Single-residue changes in a minibinder designed against a PaaI family thioesterase

The target was a PaaI family thioesterase from the Terrabacteria group, possibly a single domain of the protein.

Target sequence: MRDVEESRRSGMWANLGARLTSEEEGLATVEACLTVERHGFSAGGAPFVHGGALAALADMAVASAAMTLAGPDQTIATVDLRVEYLRSATPGRLIADAQVRQRTNRLCFAQASVRQEDGTLVVEARSVLAYVRSPET

Starting minibinder sequence: SSSFSFESEEESEERKKERDELLEKLDELYDQLWDMMERIRRNGGGNEGDEEEERELWEQLRELIREPEEMLDKEEEEEQ

Modelled complex:
């Protein structure tokens, strides 16, 4: 389906520098190299990643995982995203791993963890997504 | 009791039934919400009655979607 691949080349994916690096049924990994210039700030001479960028990465991951279970005529829309910021993140490669926890006919309950390249957990997220009918292609 | 790690089949089936009923309610609620959102979108914003109904449906959904997450958290803790 062109719509899924085209969405992943949208402005937000490109602006974040995000790529889907792995997917299986109900699972997805999205990675991005986040920079202080585009996605962060400096405080006290140290660089940090903005929480909004981490939330976007988590959202992309849970949406990708939910999309693996979508029917051929379905796409997804996020209903709810809740993010817990556990530790400050520094610029570099961030990895979001997402999994679907429960699916119904209409909804998907998913979670994601965002880690720095060294494995430090910086974000935990939970999301509810809806499966909606794709426009005709 | 705890050394057996045994839950009756009746208790397990009751929990599954409660979860399935909640999930079915959520599916129905989202169907109503989707139909309302589509009606409002087609009408360029809808009327005040439609917008109030949409807000009420969103409130109901927001309150109910947390329960399945709590159930899943509990189940995952018990499996560990």

All structures and outcomes reported here were computed predictions, not laboratory measurements.

The first design carried S8T, in the binder's first helix, where Ser8 made no consistent contact with the target. Predicted binding was essentially unchanged, and the starting sequence remained the parent, the best design so far. Thr8 also stayed clear of the target, so its extra methyl group probably had nothing to act on.

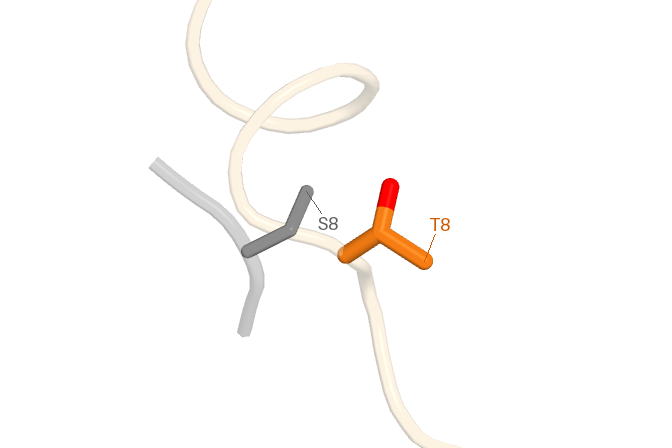
S8T, with no target residue near enough to draw; close-ups show the old side chain in gray, the new one in orange and target residues in blue. Here and below, any dashes link polar atoms that lie close in one sampled model; the text counts only contacts that most of the models share.

L23S altered a first-helix leucine that rested against the target's Gln102 and Thr104. Predicted binding was sharply reduced. No reliable bound pose was obtained, so the contacts of Ser23 could not be assigned. Serine is small and polar, and probably could not replace the nonpolar surface that leucine laid against these side chains.

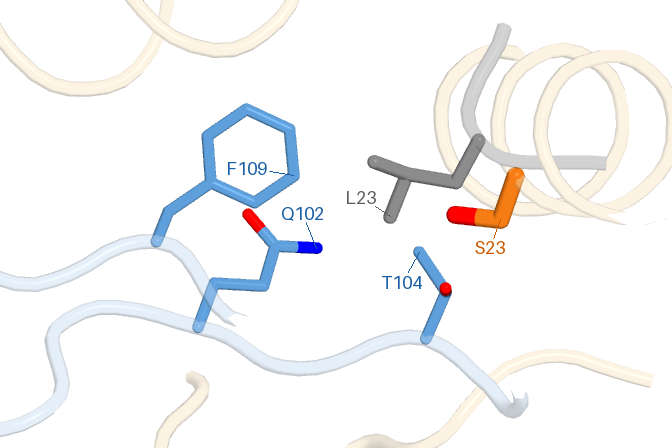
L23S with target residues Gln102, Thr104 and Phe109.

In the second helix, L72Q replaced a leucine lying against Arg101 and Gln102 of the target. This design fell far short of the parent in silico and could not be placed on the target with confidence. Although arginine and glutamine have polar tips, their carbon stems offer nonpolar surface, which likely suited leucine better than an amide.

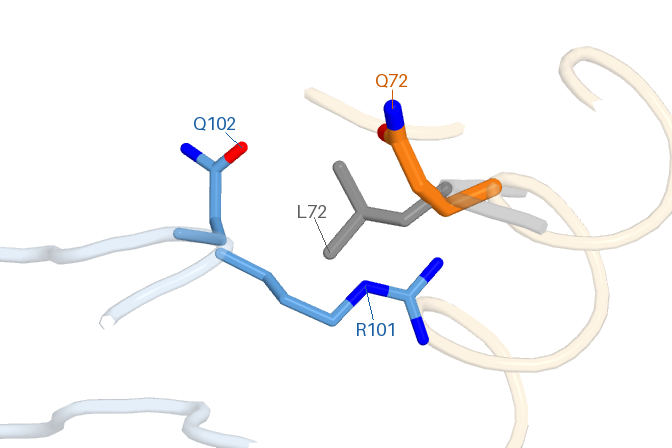
L72Q with target residues Arg101 and Gln102.

D73Q neutralized the neighboring aspartate, which formed salt bridges with the target's Arg101 and Arg126. Predicted affinity was much lower. Gln73 still touched Arg126, but both salt bridges were gone, and the binder's Glu69 shifted from Arg126 toward Val128 and the like-charged Asp80. The negative charge at position 73 therefore appeared important for binding this basic patch.

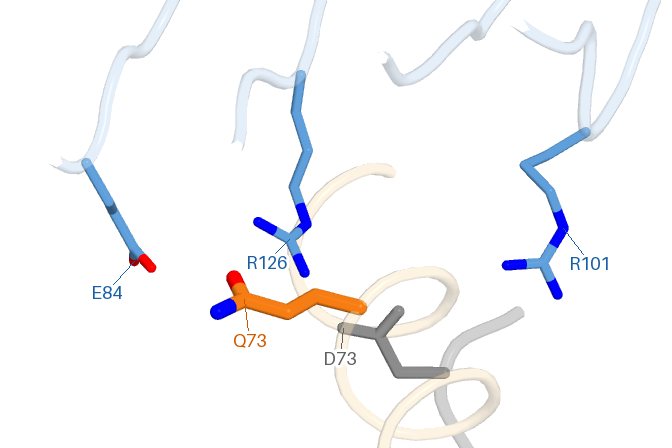
D73Q with target residues Glu84, Arg101 and Arg126.

L72E put a negative charge in place of the leucine that contacted target Arg101 and Gln102. The result was a large drop in predicted binding, with no dependable model of the complex. Glutamate could in principle have paired with Arg101, but any such attraction apparently failed to make up for the loss of hydrophobic packing.

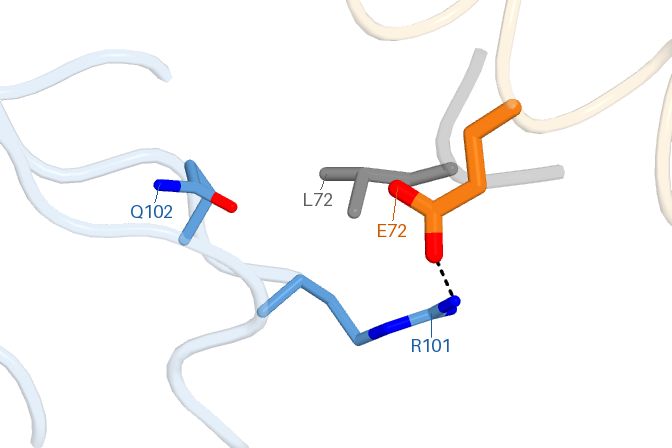
L72E with target residues Arg101 and Gln102.

R19K exchanged one basic residue for another in the first helix, where Arg19 only grazed the target's Gln102. Predicted binding was improved, and this design became the parent. Lys19 was just as marginal in its contact with Gln102, so the contacts did not explain the gain. The slimmer lysine may have fitted more easily at the edge of the interface.

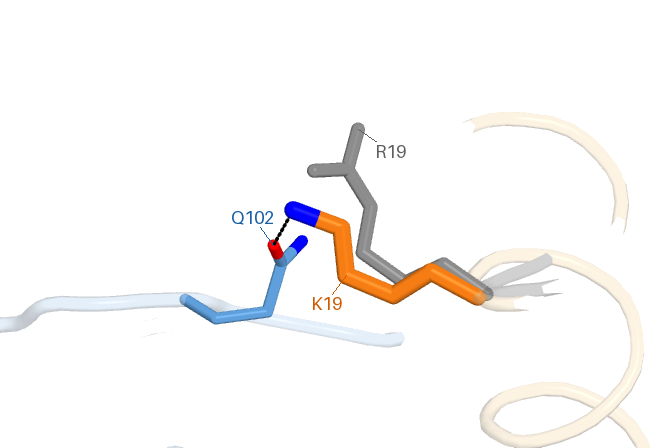
R19K with target residue Gln102.

L72Q was then tested on the Lys19 parent, again replacing the leucine that sat against target Arg101 and Gln102. Predicted affinity was again far lower, and no credible pose emerged. The apparent need for a nonpolar residue at position 72 thus held with either arginine or lysine at position 19.

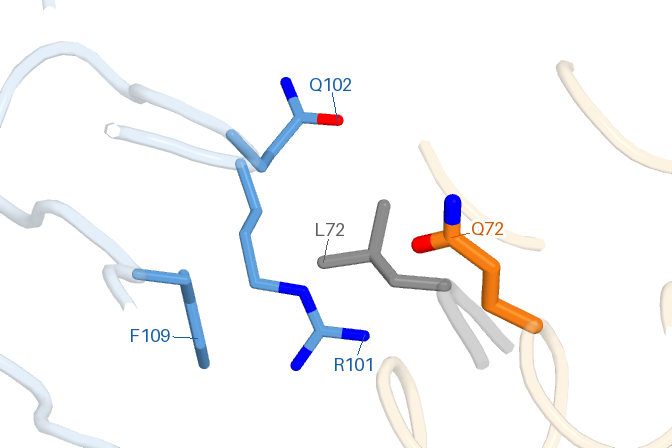
L72Q overlaid on the parent's pose, with target residues Arg101, Gln102 and Phe109.

L23F enlarged the binder's Leu23, which in this parent touched the target's Phe109 as well as Gln102 and Thr104. The design underperformed the parent in silico. Phe23 kept the same partners, while the binder's Glu69 came close to the like-charged Asp80 of the target. The penalty was milder than with serine, suggesting that nonpolar bulk mattered here but that a rigid ring fitted less well than leucine.

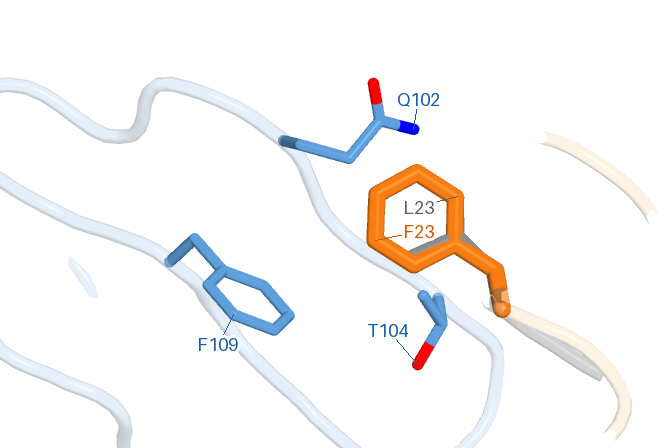
L23F with target residues Gln102, Thr104 and Phe109.

E69P changed a second-helix glutamate that formed a salt bridge with target Arg82 and lay against Phe109 and Arg126. Predicted binding was greatly reduced, and the position of the binder on the target became uncertain. Proline cannot donate a backbone hydrogen bond, and a second one directly after the binder's Pro68 may have distorted the helix that presented Leu72 and Asp73.

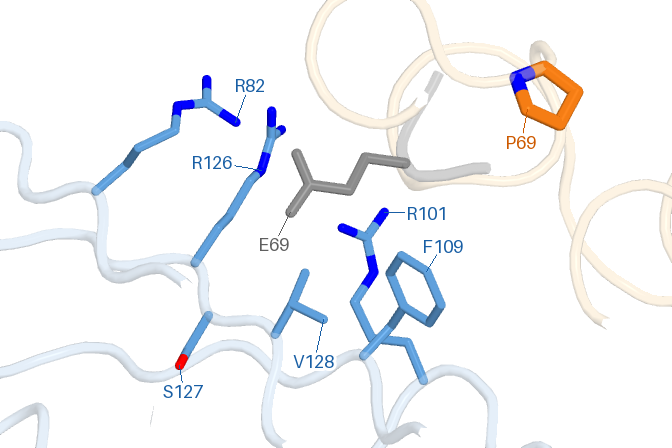
E69P overlaid on the parent's pose, with target residues including Arg82, Phe109 and Arg126.

L72F substituted an aromatic ring for the leucine next to Arg101 and Gln102 of the target. Predicted affinity was lower, though the loss was smaller than with glutamine or glutamate. Phe72 retained those contacts and reached Phe109, while the binder's Glu69 lost touch with Phe109. The ring probably supplied the required nonpolar character but crowded its neighbor.

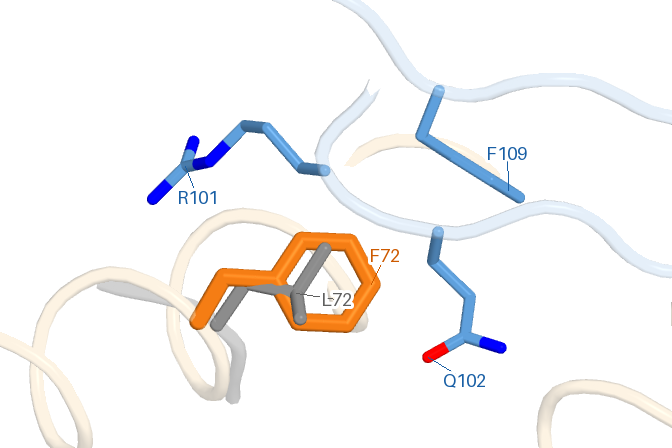
L72F with target residues Arg101, Gln102 and Phe109.

E69W placed tryptophan at the glutamate that paired with target Arg82 and contacted Phe109 and Arg126. This design outperformed the parent in silico and replaced it, carrying R19K + E69W forward. Trp69 gave up the salt bridge but spread across the target's strands, touching Arg101, Phe109, Ala110, Gln111 and Arg126. The binder's Leu72 gained a backbone hydrogen bond to Arg101, whereas its Asp31 and Trp58 stopped packing against Arg106 and Val79, respectively. A broad indole ring can cover nonpolar surface and lie against arginine side chains, which likely outweighed these losses.

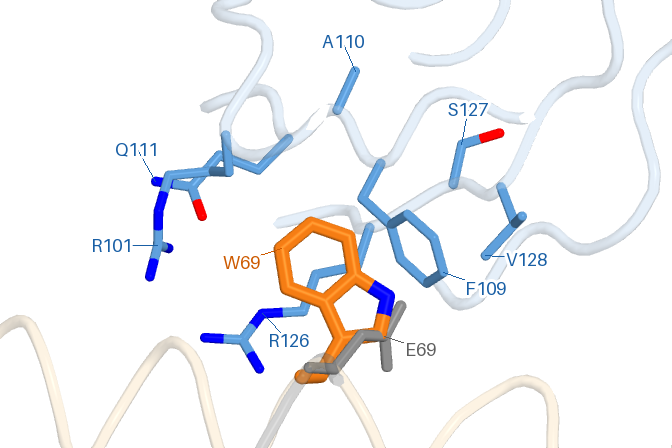
E69W with target residues including Arg101, Phe109, Ala110, Gln111 and Arg126.

R66Q removed the charge from a second-helix arginine that formed a salt bridge with target Asp80 but also pressed against the like-charged Arg82. Predicted binding was about the same, and the parent was kept. Gln66 hydrogen-bonded to both residues, and the binder's Trp69 lost contact with Gln111. Exchanging an attraction and a repulsion for neutral hydrogen bonds appeared to be an even trade.

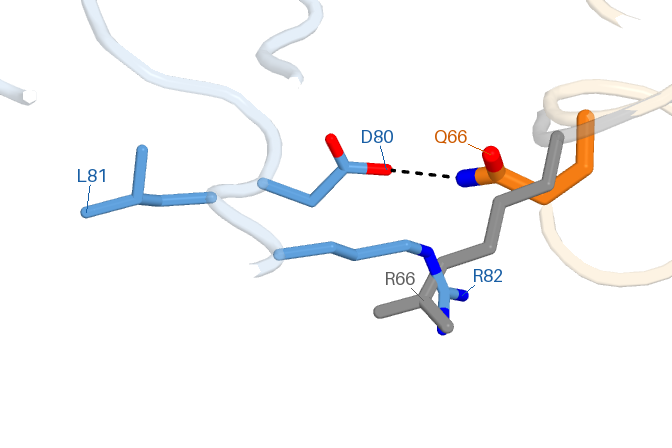
R66Q with target residues Asp80, Leu81 and Arg82.

K19Q replaced the binder's Lys19, which in the Trp69 parent donated a hydrogen bond to the target's Gln102. Predicted binding was reduced. Gln19 only brushed Gln102, and other contacts shifted: the binder's Asp27 and Asp31 engaged Arg106 more closely, but its Leu23 left Phe109, Tyr30 left Val79 and Arg66 lost its salt bridge. Lysine may have combined the right reach and charge for this site; charge alone was an unlikely explanation, since it had also outperformed arginine.

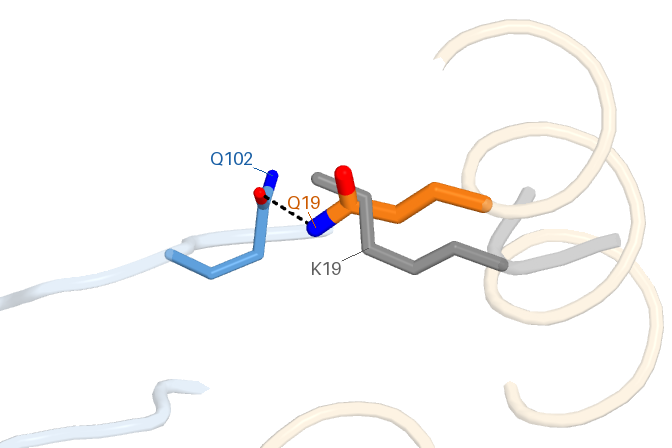
K19Q with target residue Gln102.

L23V shortened the leucine that bridged target Gln102, Thr104 and Phe109. Predicted affinity was far lower than that of the parent. Of these partners, Val23 reached only Thr104. Valine is also less favorable in a helix than leucine. Together with the serine and phenylalanine designs, this suggested that position 23 needed a nonpolar side chain close to leucine in both length and shape.

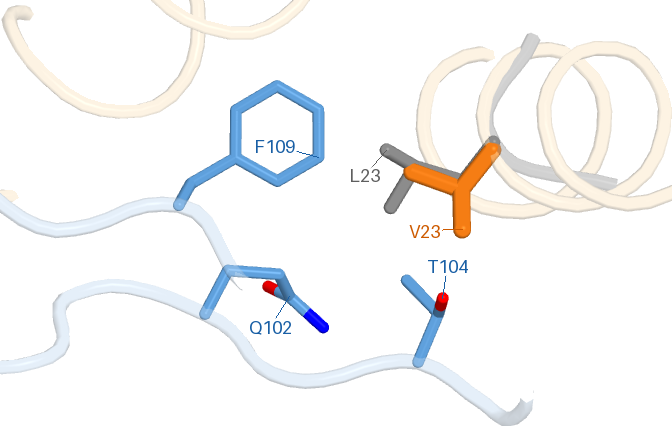
L23V with target residues Gln102, Thr104 and Phe109.

I65F introduced a ring at a second-helix isoleucine that rested on the target's Val128. The design underperformed by a wide margin in silico. Phe65 touched Val79 and Phe109 in addition to Val128, but the binder's Leu23 lost Phe109 and its Arg66 no longer paired with Asp80. The larger side chain may have wedged into a space already well filled, disturbing how the helices sat on the target.

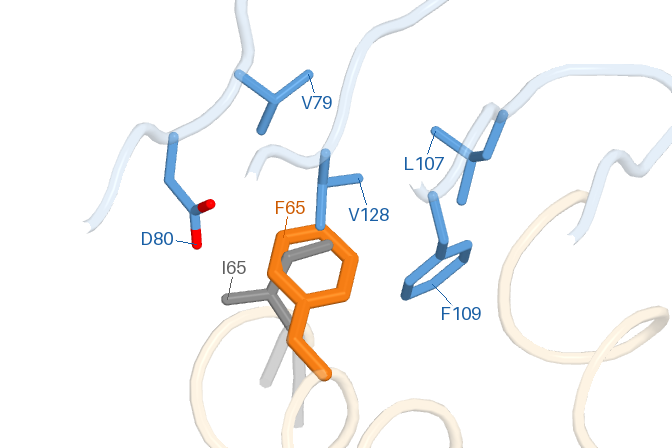
I65F with target residues Val79, Asp80, Leu107, Phe109 and Val128.

G46N added a side chain in the loop between the binder's helices, where Gly46 had no persistent contact with the target. Predicted binding was effectively unchanged, and the change was not retained. Asn46 made no lasting contact either. Asparagine accommodates many of the backbone turns that glycine adopts, which may explain why the loop tolerated it.

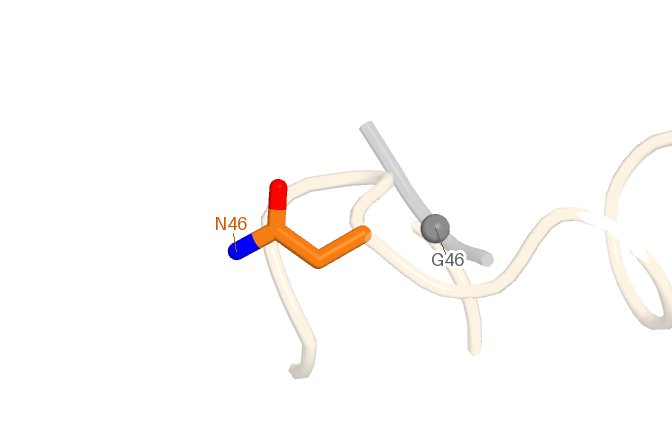
G46N, with no target residue near enough to draw.

D27Q changed a first-helix aspartate that faced a target loop, hydrogen-bonding to Thr104 and the backbone of Asn105 and lying against Arg106. Predicted binding was strongly reduced. Gln27 nevertheless kept those interactions, added a hydrogen bond to the Arg106 backbone and packed against Asn105. Elsewhere the binder's Arg66 salt bridge and Trp69 contact with Gln111 were lost, but R66Q had tolerated both losses, so the contacts did not account for the drop. A short, charged carboxylate may have suited the loop's backbone amides and nearby arginine better than a longer, neutral amide.

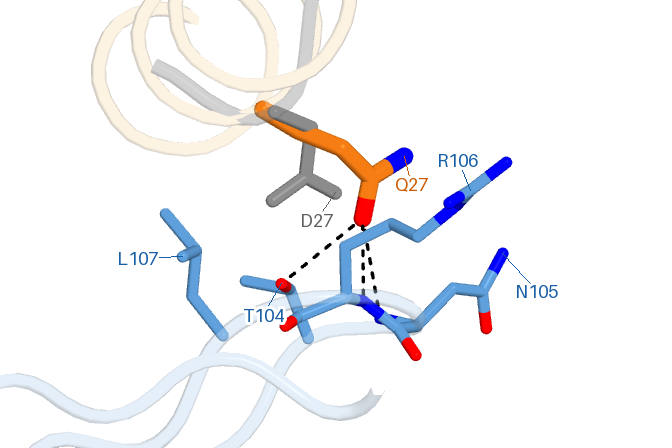
D27Q with target residues Thr104, Asn105, Arg106 and Leu107.

R66D reversed the charge of the binder arginine lying against target Asp80 and Arg82. Predicted affinity was comparable to that of the parent, which was kept. Asp66 formed a salt bridge with Arg82 but sat near the like-charged Asp80, mirroring the original arrangement. Because the target presented opposite charges side by side, positive, neutral and negative residues probably came out about even.

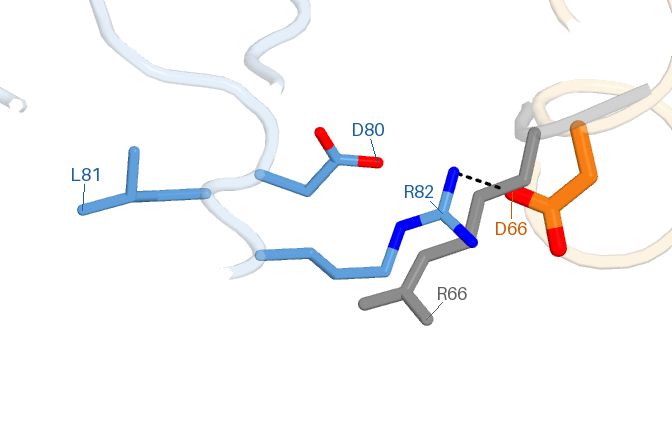
R66D with target residues Asp80, Leu81 and Arg82.

The best design overall carried R19K + E69W. Its interface was modelled with confidence, and its predicted binding was greatly improved over that of the starting minibinder.

Final minibinder sequence: SSSFSFESEEESEERKKEKDELLEKLDELYDQLWDMMERIRRNGGGNEGDEEEERELWEQLRELIREPWEMLDKEEEEEQ

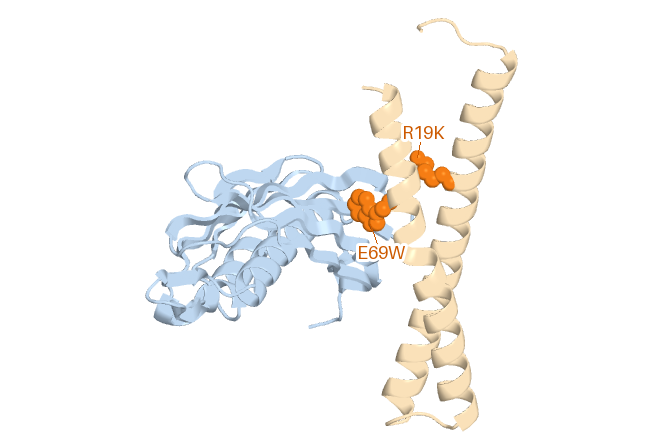
The final complex, with the target in pale blue, the binder in pale orange and the side chains that differ from the start as orange spheres.

Overall, the predictions favored a binder that laid well-fitted nonpolar side chains across the target's strands and met the surrounding arginines with acidic residues. Leucine was preferred at binder position 23, against Gln102, Thr104 and Phe109, and at position 72, against Arg101 and Gln102. Isoleucine was favored over phenylalanine at position 65, on Val128. Position 69 benefited from added bulk, with tryptophan covering the surface around Phe109, Arg101 and Arg126. Among the polar positions, the predictions favored aspartate at 27 for the loop from Thr104 to Arg106, aspartate at 73 for Arg126, and lysine at 19 beside Gln102. The binder's Tyr30, Trp34 and Pro68 added packing, and its Asp31 and Glu76 paired with Arg106 and Arg101, but these positions were not varied. Positions 8, 46 and 66 tolerated the changes tried.

The predictions argued against smaller residues at position 23, polar residues at 72, phenylalanine at 23, 65 or 72, proline at 69, and neutral glutamine at 19, 27 or 73. Additional contacts alone did not ensure higher predicted affinity, which appeared to depend on matching the size, shape and charge of each side chain to its patch of the target.